# Reading a Binder Interface, One Mutation at a Time

The target is a CENP-V/GFA domain-containing protein from Rhodobium.

Target sequence: MADEVFCEGGCHCGNVRYRMLKKPLIVHACHCHQCQCISGSAFVMNALVEADAVELTSGTVSSFHFPGTCHTAFFCPDCATHVWSTYTGGRLSACRFVRVGTLDDPDLAPPDVHIFTSSKQAWVPIPEGVPQFPEFYRHKDVWSAESLARMEPYWQRARAGGTA

Starting binder sequence: EPITLEDLEEVFRSDDREGRAENLRERMRRLRRRLSHLRRFPEDFDYEDLYMLFIMNTGDVIYQNPELFDEIEEFMRELRELWDRLRQ

The two are predicted to dock like this:
Amino acid sequence: MADEVFCEGGCHCGNVRYRMLKKPLIVHACHCHQCQCISGSAFVMNALVEADAVELTSGTVSSFHFPGTCHTAFFCPDCATHVWSTYTGGRLSACRFVRVGTLDDPDLAPPDVHIFTSSKQAWVPIPEGVPQFPEFYRHKDVWSAESLARMEPYWQRARAGGTA
Amino acid sequence: EPITLEDLEEVFRSDDREGRAENLRERMRRLRRRLSHLRRFPEDFDYEDLYMLFIMNTGDVIYQNPELFDEIEEFMRELRELWDRLRQ
């Protein structure tokens, strides 16, 4: 049984290191107001993978649950780099949302889609031909057949476990 | 009188900031009335897709109206129970 690694990443100060074991299911460029606010940027890039496809290899992460949301940020306690997020509830709970900017080579994860473009900053161009959505999308209309197949076992477990 | 995917998704559509919480509550109330008479869901409806829209589209309004989260979760639970019942 071979352990494959797609790429590595970590925080700015080097204390948190992780491996991403699989190619992203999908990469989002998210333009929502929350993402703009918490990042201090025009948008956030998240690479989605199965929850067990991200391995911490050095250091520890701290977490912060954003009140009134299902969103928990995981960050380096020493330098505050936000390395990934989780969402509780539904199908998203089986995923990790890895911050593309914390990959050692962020060019491995260009955006597949732009979401929440209804709140996009006006100056930001979106390349022609890249799908964009004013809000969130239906995953089965957008995810590749490969990505849908990768997640099916996780969704079957959630369904059997009584998750909403 | 059938309910479409767009009808269900409309509950979580973003709107302007004025009255967002009240508008969302009204959309839930209106849909509840239609659901009470519902005999079938649209063929392509998937509960988990709608739950994902709830989580992704309502973050800002819930941040300013924290009681809404529990209200929407109860609405979604009612919807899930109806969907489970009708597709058996």

Every structure and every outcome here is computed: what follows are predicted changes in binding, and none has been measured.

## Helix 3 of the binder

The first variant carries Y47R, a mutation in the binder's helix 3. Our model estimates that Y47R diminishes binding relative to the parent, meaning the best design so far. In that parent, the binder's Y47 has no steady contact with the target. The model offers no dependable placement for R47 either, so the contacts do not explain the result. The swap replaces a neutral aromatic ring with a long, positively charged chain, but what the ring contributes remains unclear. The parent stays as it was, with Y47.

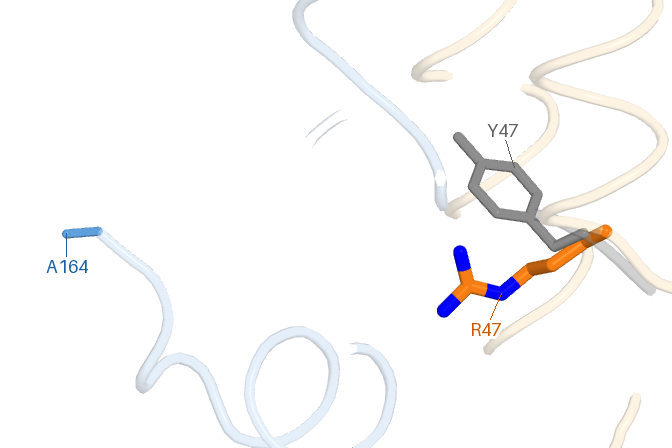
Close-up of Y47R, with the old side chain in gray, the new one in orange and the target's A164 in blue. Dashes in these pictures mark polar contacts in a single prediction; a bond that most other predictions lack is treated as absent in the text.

The next variant carries D49L, also in helix 3. Its predicted affinity stands below that of the parent. Before the mutation, the binder's D49 hydrogen-bonds to the target's H139 and forms a salt bridge with the target's K140. The model does not place L49 reliably, so its new surroundings are unknown. A likely reason for the loss is that leucine's side chain is purely hydrocarbon and can form neither kind of contact. D49 is kept.

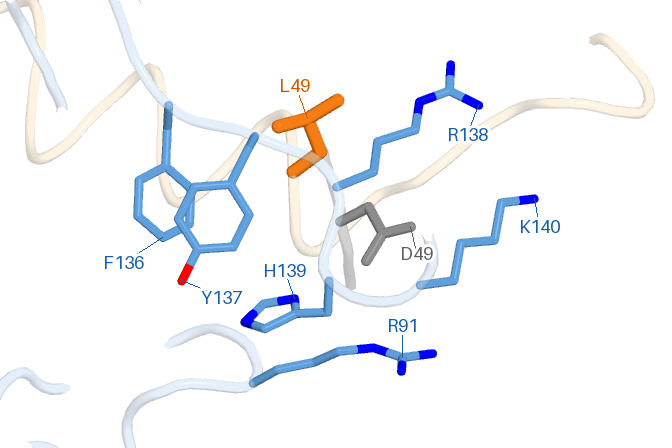
Close-up of D49L with the target's R91, F136, Y137, R138, H139 and K140.

Further along helix 3 comes N57D. The predicted interface score for N57D against the target is likely worse than the parent's. The binder's N57 lies at the edge of the interface, only lightly touching the target's F116, E135 and F136. Where D57 settles is uncertain. The change is nearly neutral in size but adds a negative charge, and the target's E135 is negative too, so repulsion between like charges is a plausible cause. The parent keeps N57.

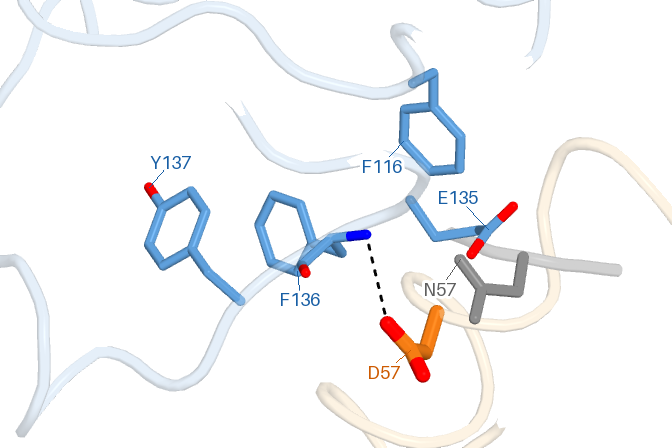
Close-up of N57D with the target's F116, E135, F136 and Y137.

## The loop before helix 3, and the outer helices

This variant joins two mutations, D46A/R80K. D46 sits in the loop leading into helix 3, and R80 lies in helix 4. Scored in the model, the pair draws a detrimental verdict. In the parent, the binder's D46 forms a salt bridge with the target's R91, while the side chain of R80 hydrogen-bonds to the backbone of the target's A164. Neither replacement has a trustworthy modelled position. Alanine has no charge to offer R91, which may account for some of the loss, whereas lysine at least preserves arginine's positive charge. Since the mutations arrive together, their effects cannot be separated. Both are dropped.

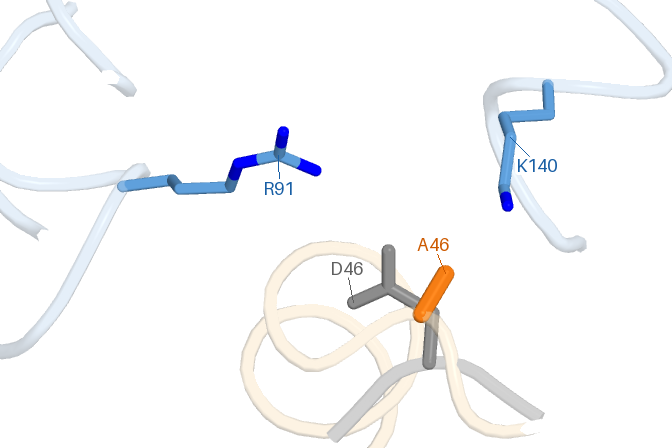
Close-up of D46A with the target's R91 and K140.

S14H/L53Y/I55N changes one loop residue and two helix 3 residues. Our model estimates that the combination diminishes binding. In the parent, the binder's S14 hydrogen-bonds to the target's E135 through both its backbone and its side chain. L53 grazes the target's F136 and Y137, and I55 rests against the target's C70 and Y87. None of the new side chains can be placed with confidence. One possible contributor is I55N, which puts a polar group where a greasy one had been in contact with the target, but the variant does not isolate it. The parent is unchanged.

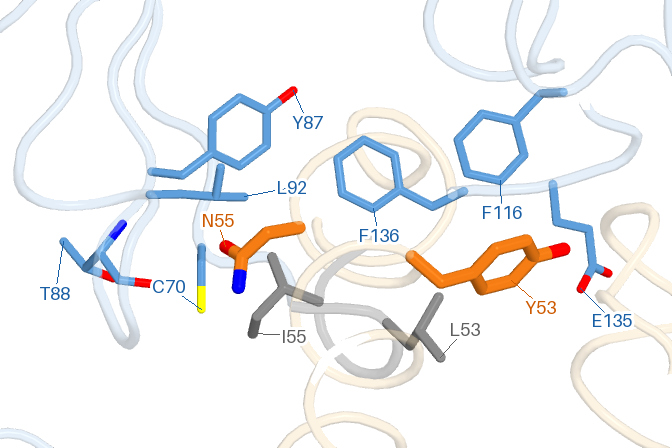
Close-up of I55N and L53Y, with the variant laid onto the earlier design's pose, and the target's C70, Y87, T88, L92, F116, E135 and F136.

The next variant combines E9F/D46E, one mutation in helix 1 and one in the loop before helix 3. Its predicted affinity stands below that of the parent. Originally, the binder's E9 forms a salt bridge with the target's R138, and D46 forms one with the target's R91. The modelled positions of F9 and E46 are both unreliable. Phenylalanine cannot replace the charge of E9, while glutamate retains the charge of D46, so the inference leans towards E9F as the problem. The pair alone cannot prove it. Neither mutation is carried forward.

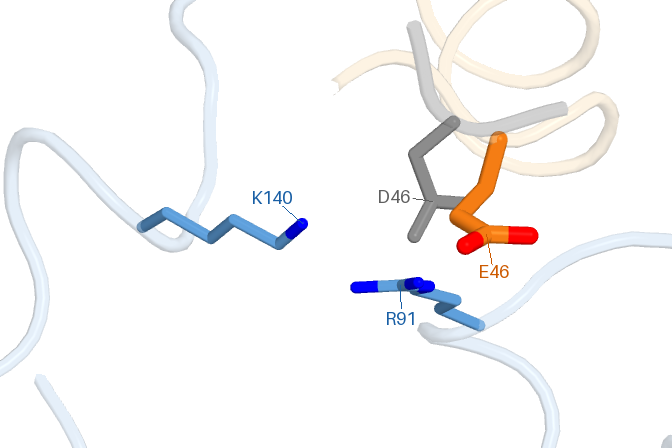
Close-up of D46E with the target's R91 and K140.

## Facing the target's R91

M52D lies in the middle of helix 3. The predicted interface score for M52D is likely better than the parent's. The binder's M52 had rested against the target's L92 and F136. D52 instead sits against G90, R91 and L92, and its side chain hydrogen-bonds to the backbone of R91 and L92 and to H139. Nearby, the binder's L53 now meets the target's Y137 and M56 meets Y87, although D49 gives up its salt bridge with K140. A reasonable inference is that a compact, negatively charged side chain suits a place beside the positively charged R91. M52D enters the parent.

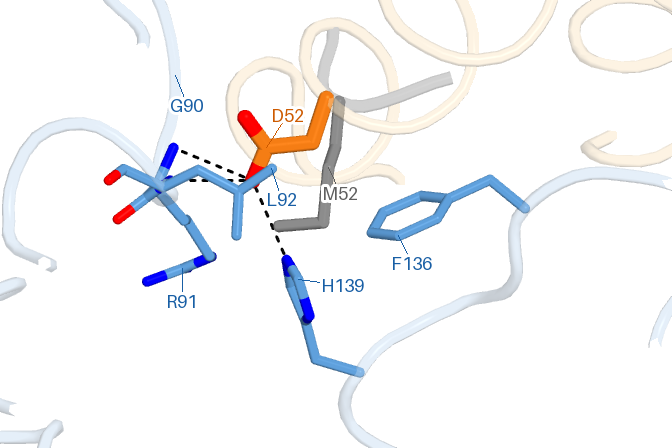
Close-up of M52D with the target's G90, R91, L92, F136 and H139.

On this new parent, D46E is tried by itself. Scored in the model, it draws a beneficial verdict. The binder's residue 46 forms a salt bridge with the target's R91 both before and after, since glutamate has the same charge as aspartate on a slightly longer chain. Elsewhere, the binder's I55 gains contact with Y87 while L53 loses Y137. These modest exchanges do not clearly explain the improvement. The same mutation appeared earlier beside E9F, but on a parent that still had M52, so the two results are not a clean comparison. D46E is carried forward.

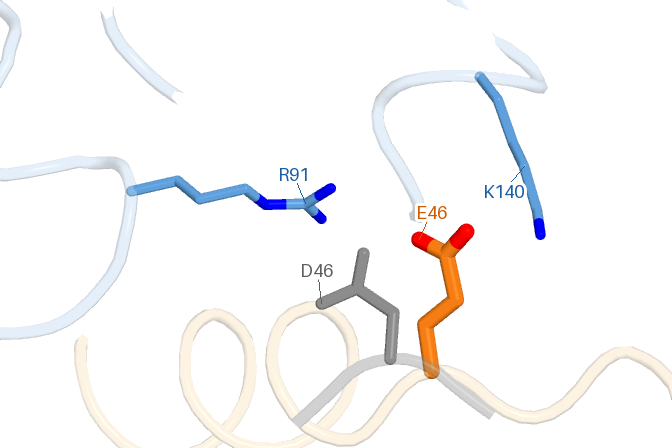
Close-up of D46E with the target's R91 and K140.

E48P/Y51T/T58F makes three changes along helix 3. Our model estimates that together they greatly diminish binding. In the parent, the binder's E48 lies against the target's R91, and Y51 covers the target's G89 and G90. T58 has no steady contact. The model cannot place any of the replacements dependably. Threonine is much smaller than tyrosine and has no aromatic ring, so it probably covers the glycines less well. How much of the large loss belongs to that change, rather than to E48P or T58F, is unknown. All three are set aside.

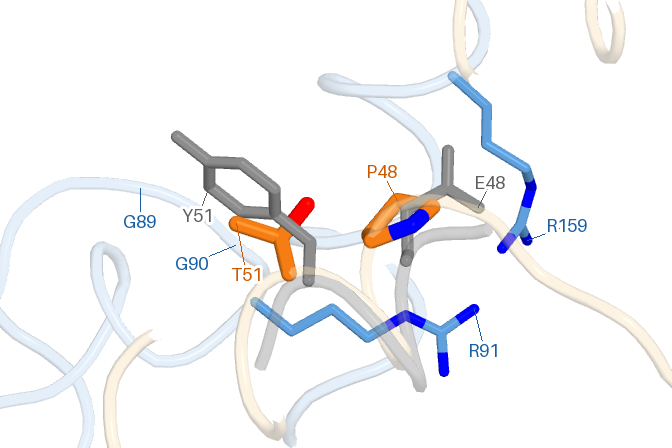
Close-up of Y51T and E48P with the target's G89, G90, R91 and R159.

Position 52 returns with D52H. Its predicted affinity stands far below that of the parent. The binder's D52 touches the target's R91 and L92, and its side chain hydrogen-bonds to the backbone of R91 and to H139. No reliable position emerges for H52. Histidine can form hydrogen bonds, so polarity alone does not account for the drop. It is bulkier than aspartate, however, and lacks its negative charge, which probably matters next to R91. D52 stays.

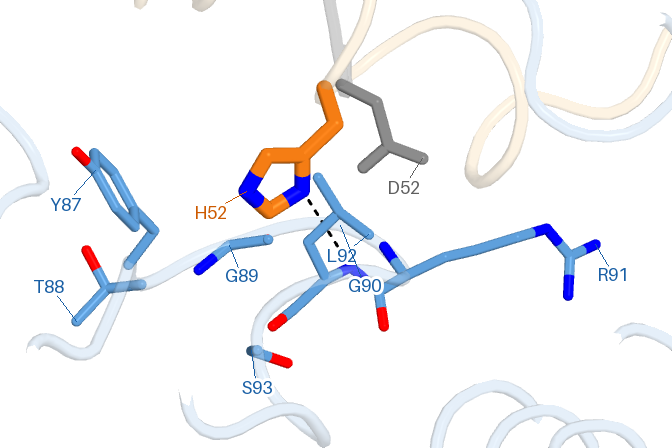
Close-up of D52H with the target's Y87, T88, G89, G90, R91, L92 and S93.

## Along helix 3, from R91 to H33

D49E/G59R pairs a mutation near the start of helix 3 with one further along it. The predicted interface score for the pair is likely better than the parent's. The binder's D49 already forms a salt bridge with the target's R91; E49 keeps it and also lies against that residue. G59 had no steady contact, but R59 reaches the target's C32 and F116 and hydrogen-bonds to Y87. Glycine has no side chain to make such contacts, so the arginine plausibly helps. The gain still belongs to the pair, and both mutations join the parent.

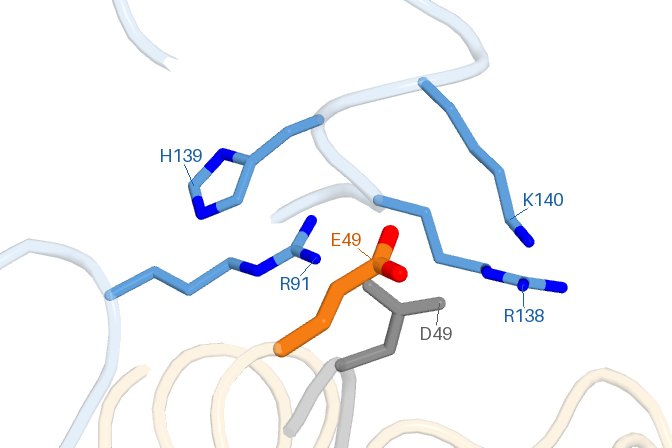
Close-up of D49E with the target's R91, R138, H139 and K140.

D60K changes the neighbouring position. Scored in the model, it draws a detrimental verdict. The binder's D60 lies against the target's C32 and H33, and its side chain hydrogen-bonds to the backbone of H33 and to S119. K60 keeps no steady contact with the target. The binder's S14, some distance away in sequence, also loses its hydrogen bond to E135. Lysine is longer than aspartate and opposite in charge, which probably makes it a poor substitute here. The parent keeps D60.

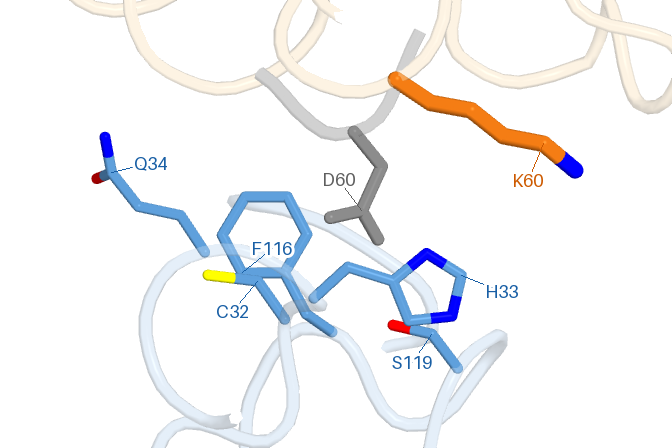
Close-up of D60K with the target's C32, H33, Q34, F116 and S119.

## The R91 side of helix 3

E49T revisits position 49. Our model estimates that it leaves binding about the same. The binder's E49 lies against the target's R91 and forms a salt bridge with it, while T49 makes a hydrogen bond to that same arginine. Threonine is smaller and uncharged, but it is still polar, and the hydrogen bond may make up for the lost salt bridge. With no predicted gain, the mutation is not adopted, and E49 remains.

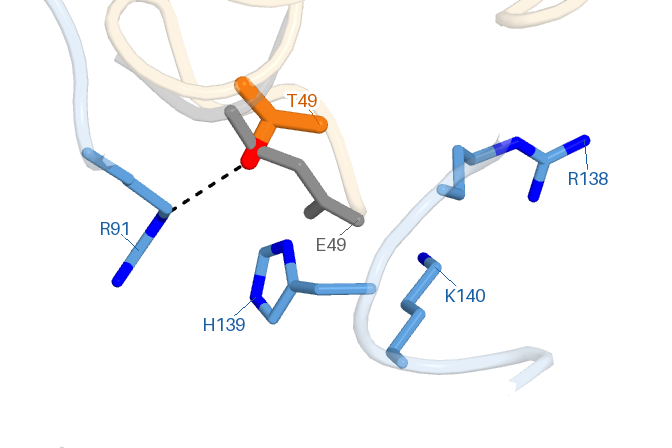
Close-up of E49T with the target's R91, R138, H139 and K140.

E48D/L50F/I62L alters three positions in helix 3. The variant's predicted affinity stands above that of the parent. The binder's residue 48 touches the target's G90 and shares a backbone-to-backbone hydrogen bond with R91 before and after; as aspartate, it also lies against R91. Residue 50 has no steady contact in either form, and residue 62 gives up only a faint touch on G68. Elsewhere, the binder's L53 gains contact with R138, but E49 loses its salt bridge with R91 and D52 its hydrogen bond to H139. With gains and losses mixed, the contacts do not explain the improvement, nor do they show which mutation matters. All three are carried forward.

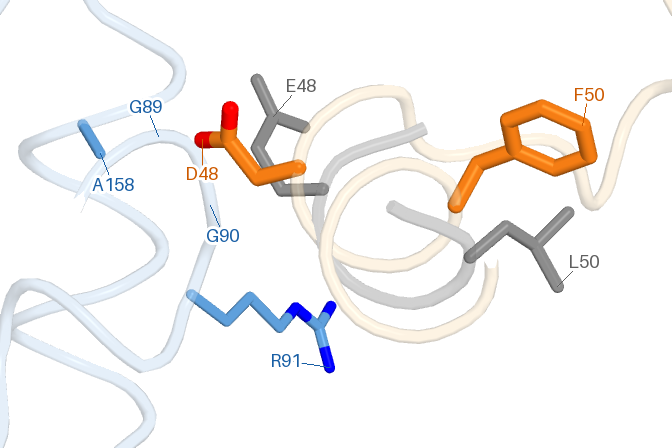
Close-up of E48D and L50F with the target's G89, G90, R91 and A158.

D52F tests an aromatic side chain at position 52. The predicted interface score for D52F is likely far worse than the parent's. The binder's D52 sits against the target's G90, R91 and L92, and its side chain hydrogen-bonds to the backbone of R91 and L92. F52 lies against L92, F136 and H139 instead. The binder's I55 gains C70 and M56 gains F116, yet D48 loses its backbone-to-backbone hydrogen bond with R91 and E49 its salt bridge with R138. Added greasy contact does not compensate in the prediction, probably because phenylalanine has neither the charge nor the hydrogen-bonding ability of aspartate. D52 is retained.

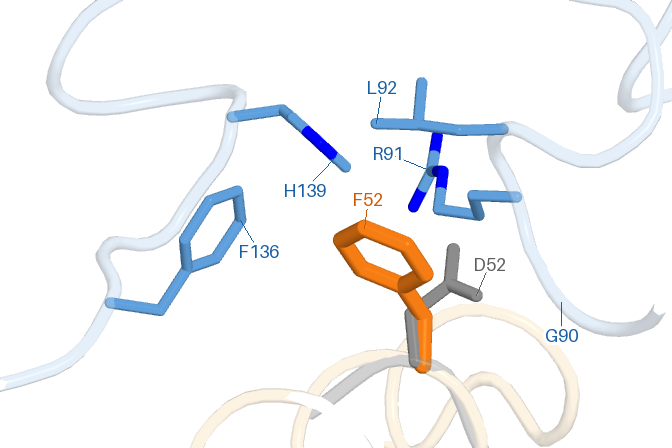
Close-up of D52F with the target's G90, R91, L92, F136 and H139.

## The best design

The overall best is the parent that stands after E48D/L50F/I62L. It also carries M52D, D46E and D49E/G59R, and its predicted binding is far better than that of the starting design.

Final binder sequence: EPITLEDLEEVFRSDDREGRAENLRERMRRLRRRLSHLRRFPEDFEYDEFYDLFIMNTRDVLYQNPELFDEIEEFMRELRELWDRLRQ

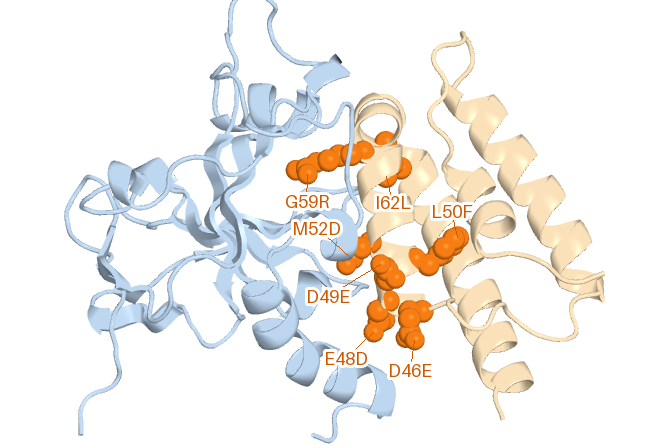
The whole final complex, with the target in pale blue, the binder in pale orange and the side chains that differ from the start as orange spheres.

## What this target wants from a binder

The predictions favor a helix 3 that presents acidic side chains to the target's R91 and its surroundings. Position 52 gives the clearest lesson: aspartate is preferred over methionine, histidine and phenylalanine. A compact, negatively charged group fits all of those results, while bulk or greasiness does not substitute for it.

Position 46 also favors an acid. Glutamate improves on aspartate when tested alone, and in the final model it pairs with the target's R159. Alanine does poorly there, though only in company with R80K. Position 49 is more forgiving: threonine matches glutamate, but leucine falls short of aspartate, so a polar side chain seems to be the need. Position 48 works as aspartate, but its own share of the gain is unknown.

Toward the other end of the helix, D60 is worth keeping for its contacts with the target's H33 and S119, and lysine is best avoided. Arginine at 59 offers promising contacts with C32, Y87 and F116, although its benefit was never separated from that of D49E. Asparagine is favored over aspartate at 57, near the target's negative E135.

Other advice is more tentative. Y51 covers the target's G89 and G90, I55 met C70 and Y87 in the starting design, and E9 and S14 reach R138 and E135. Changes at these positions fared badly only within combinations, so keeping the original residues is the cautious choice. Y47 is also better left alone, for reasons the contacts do not reveal.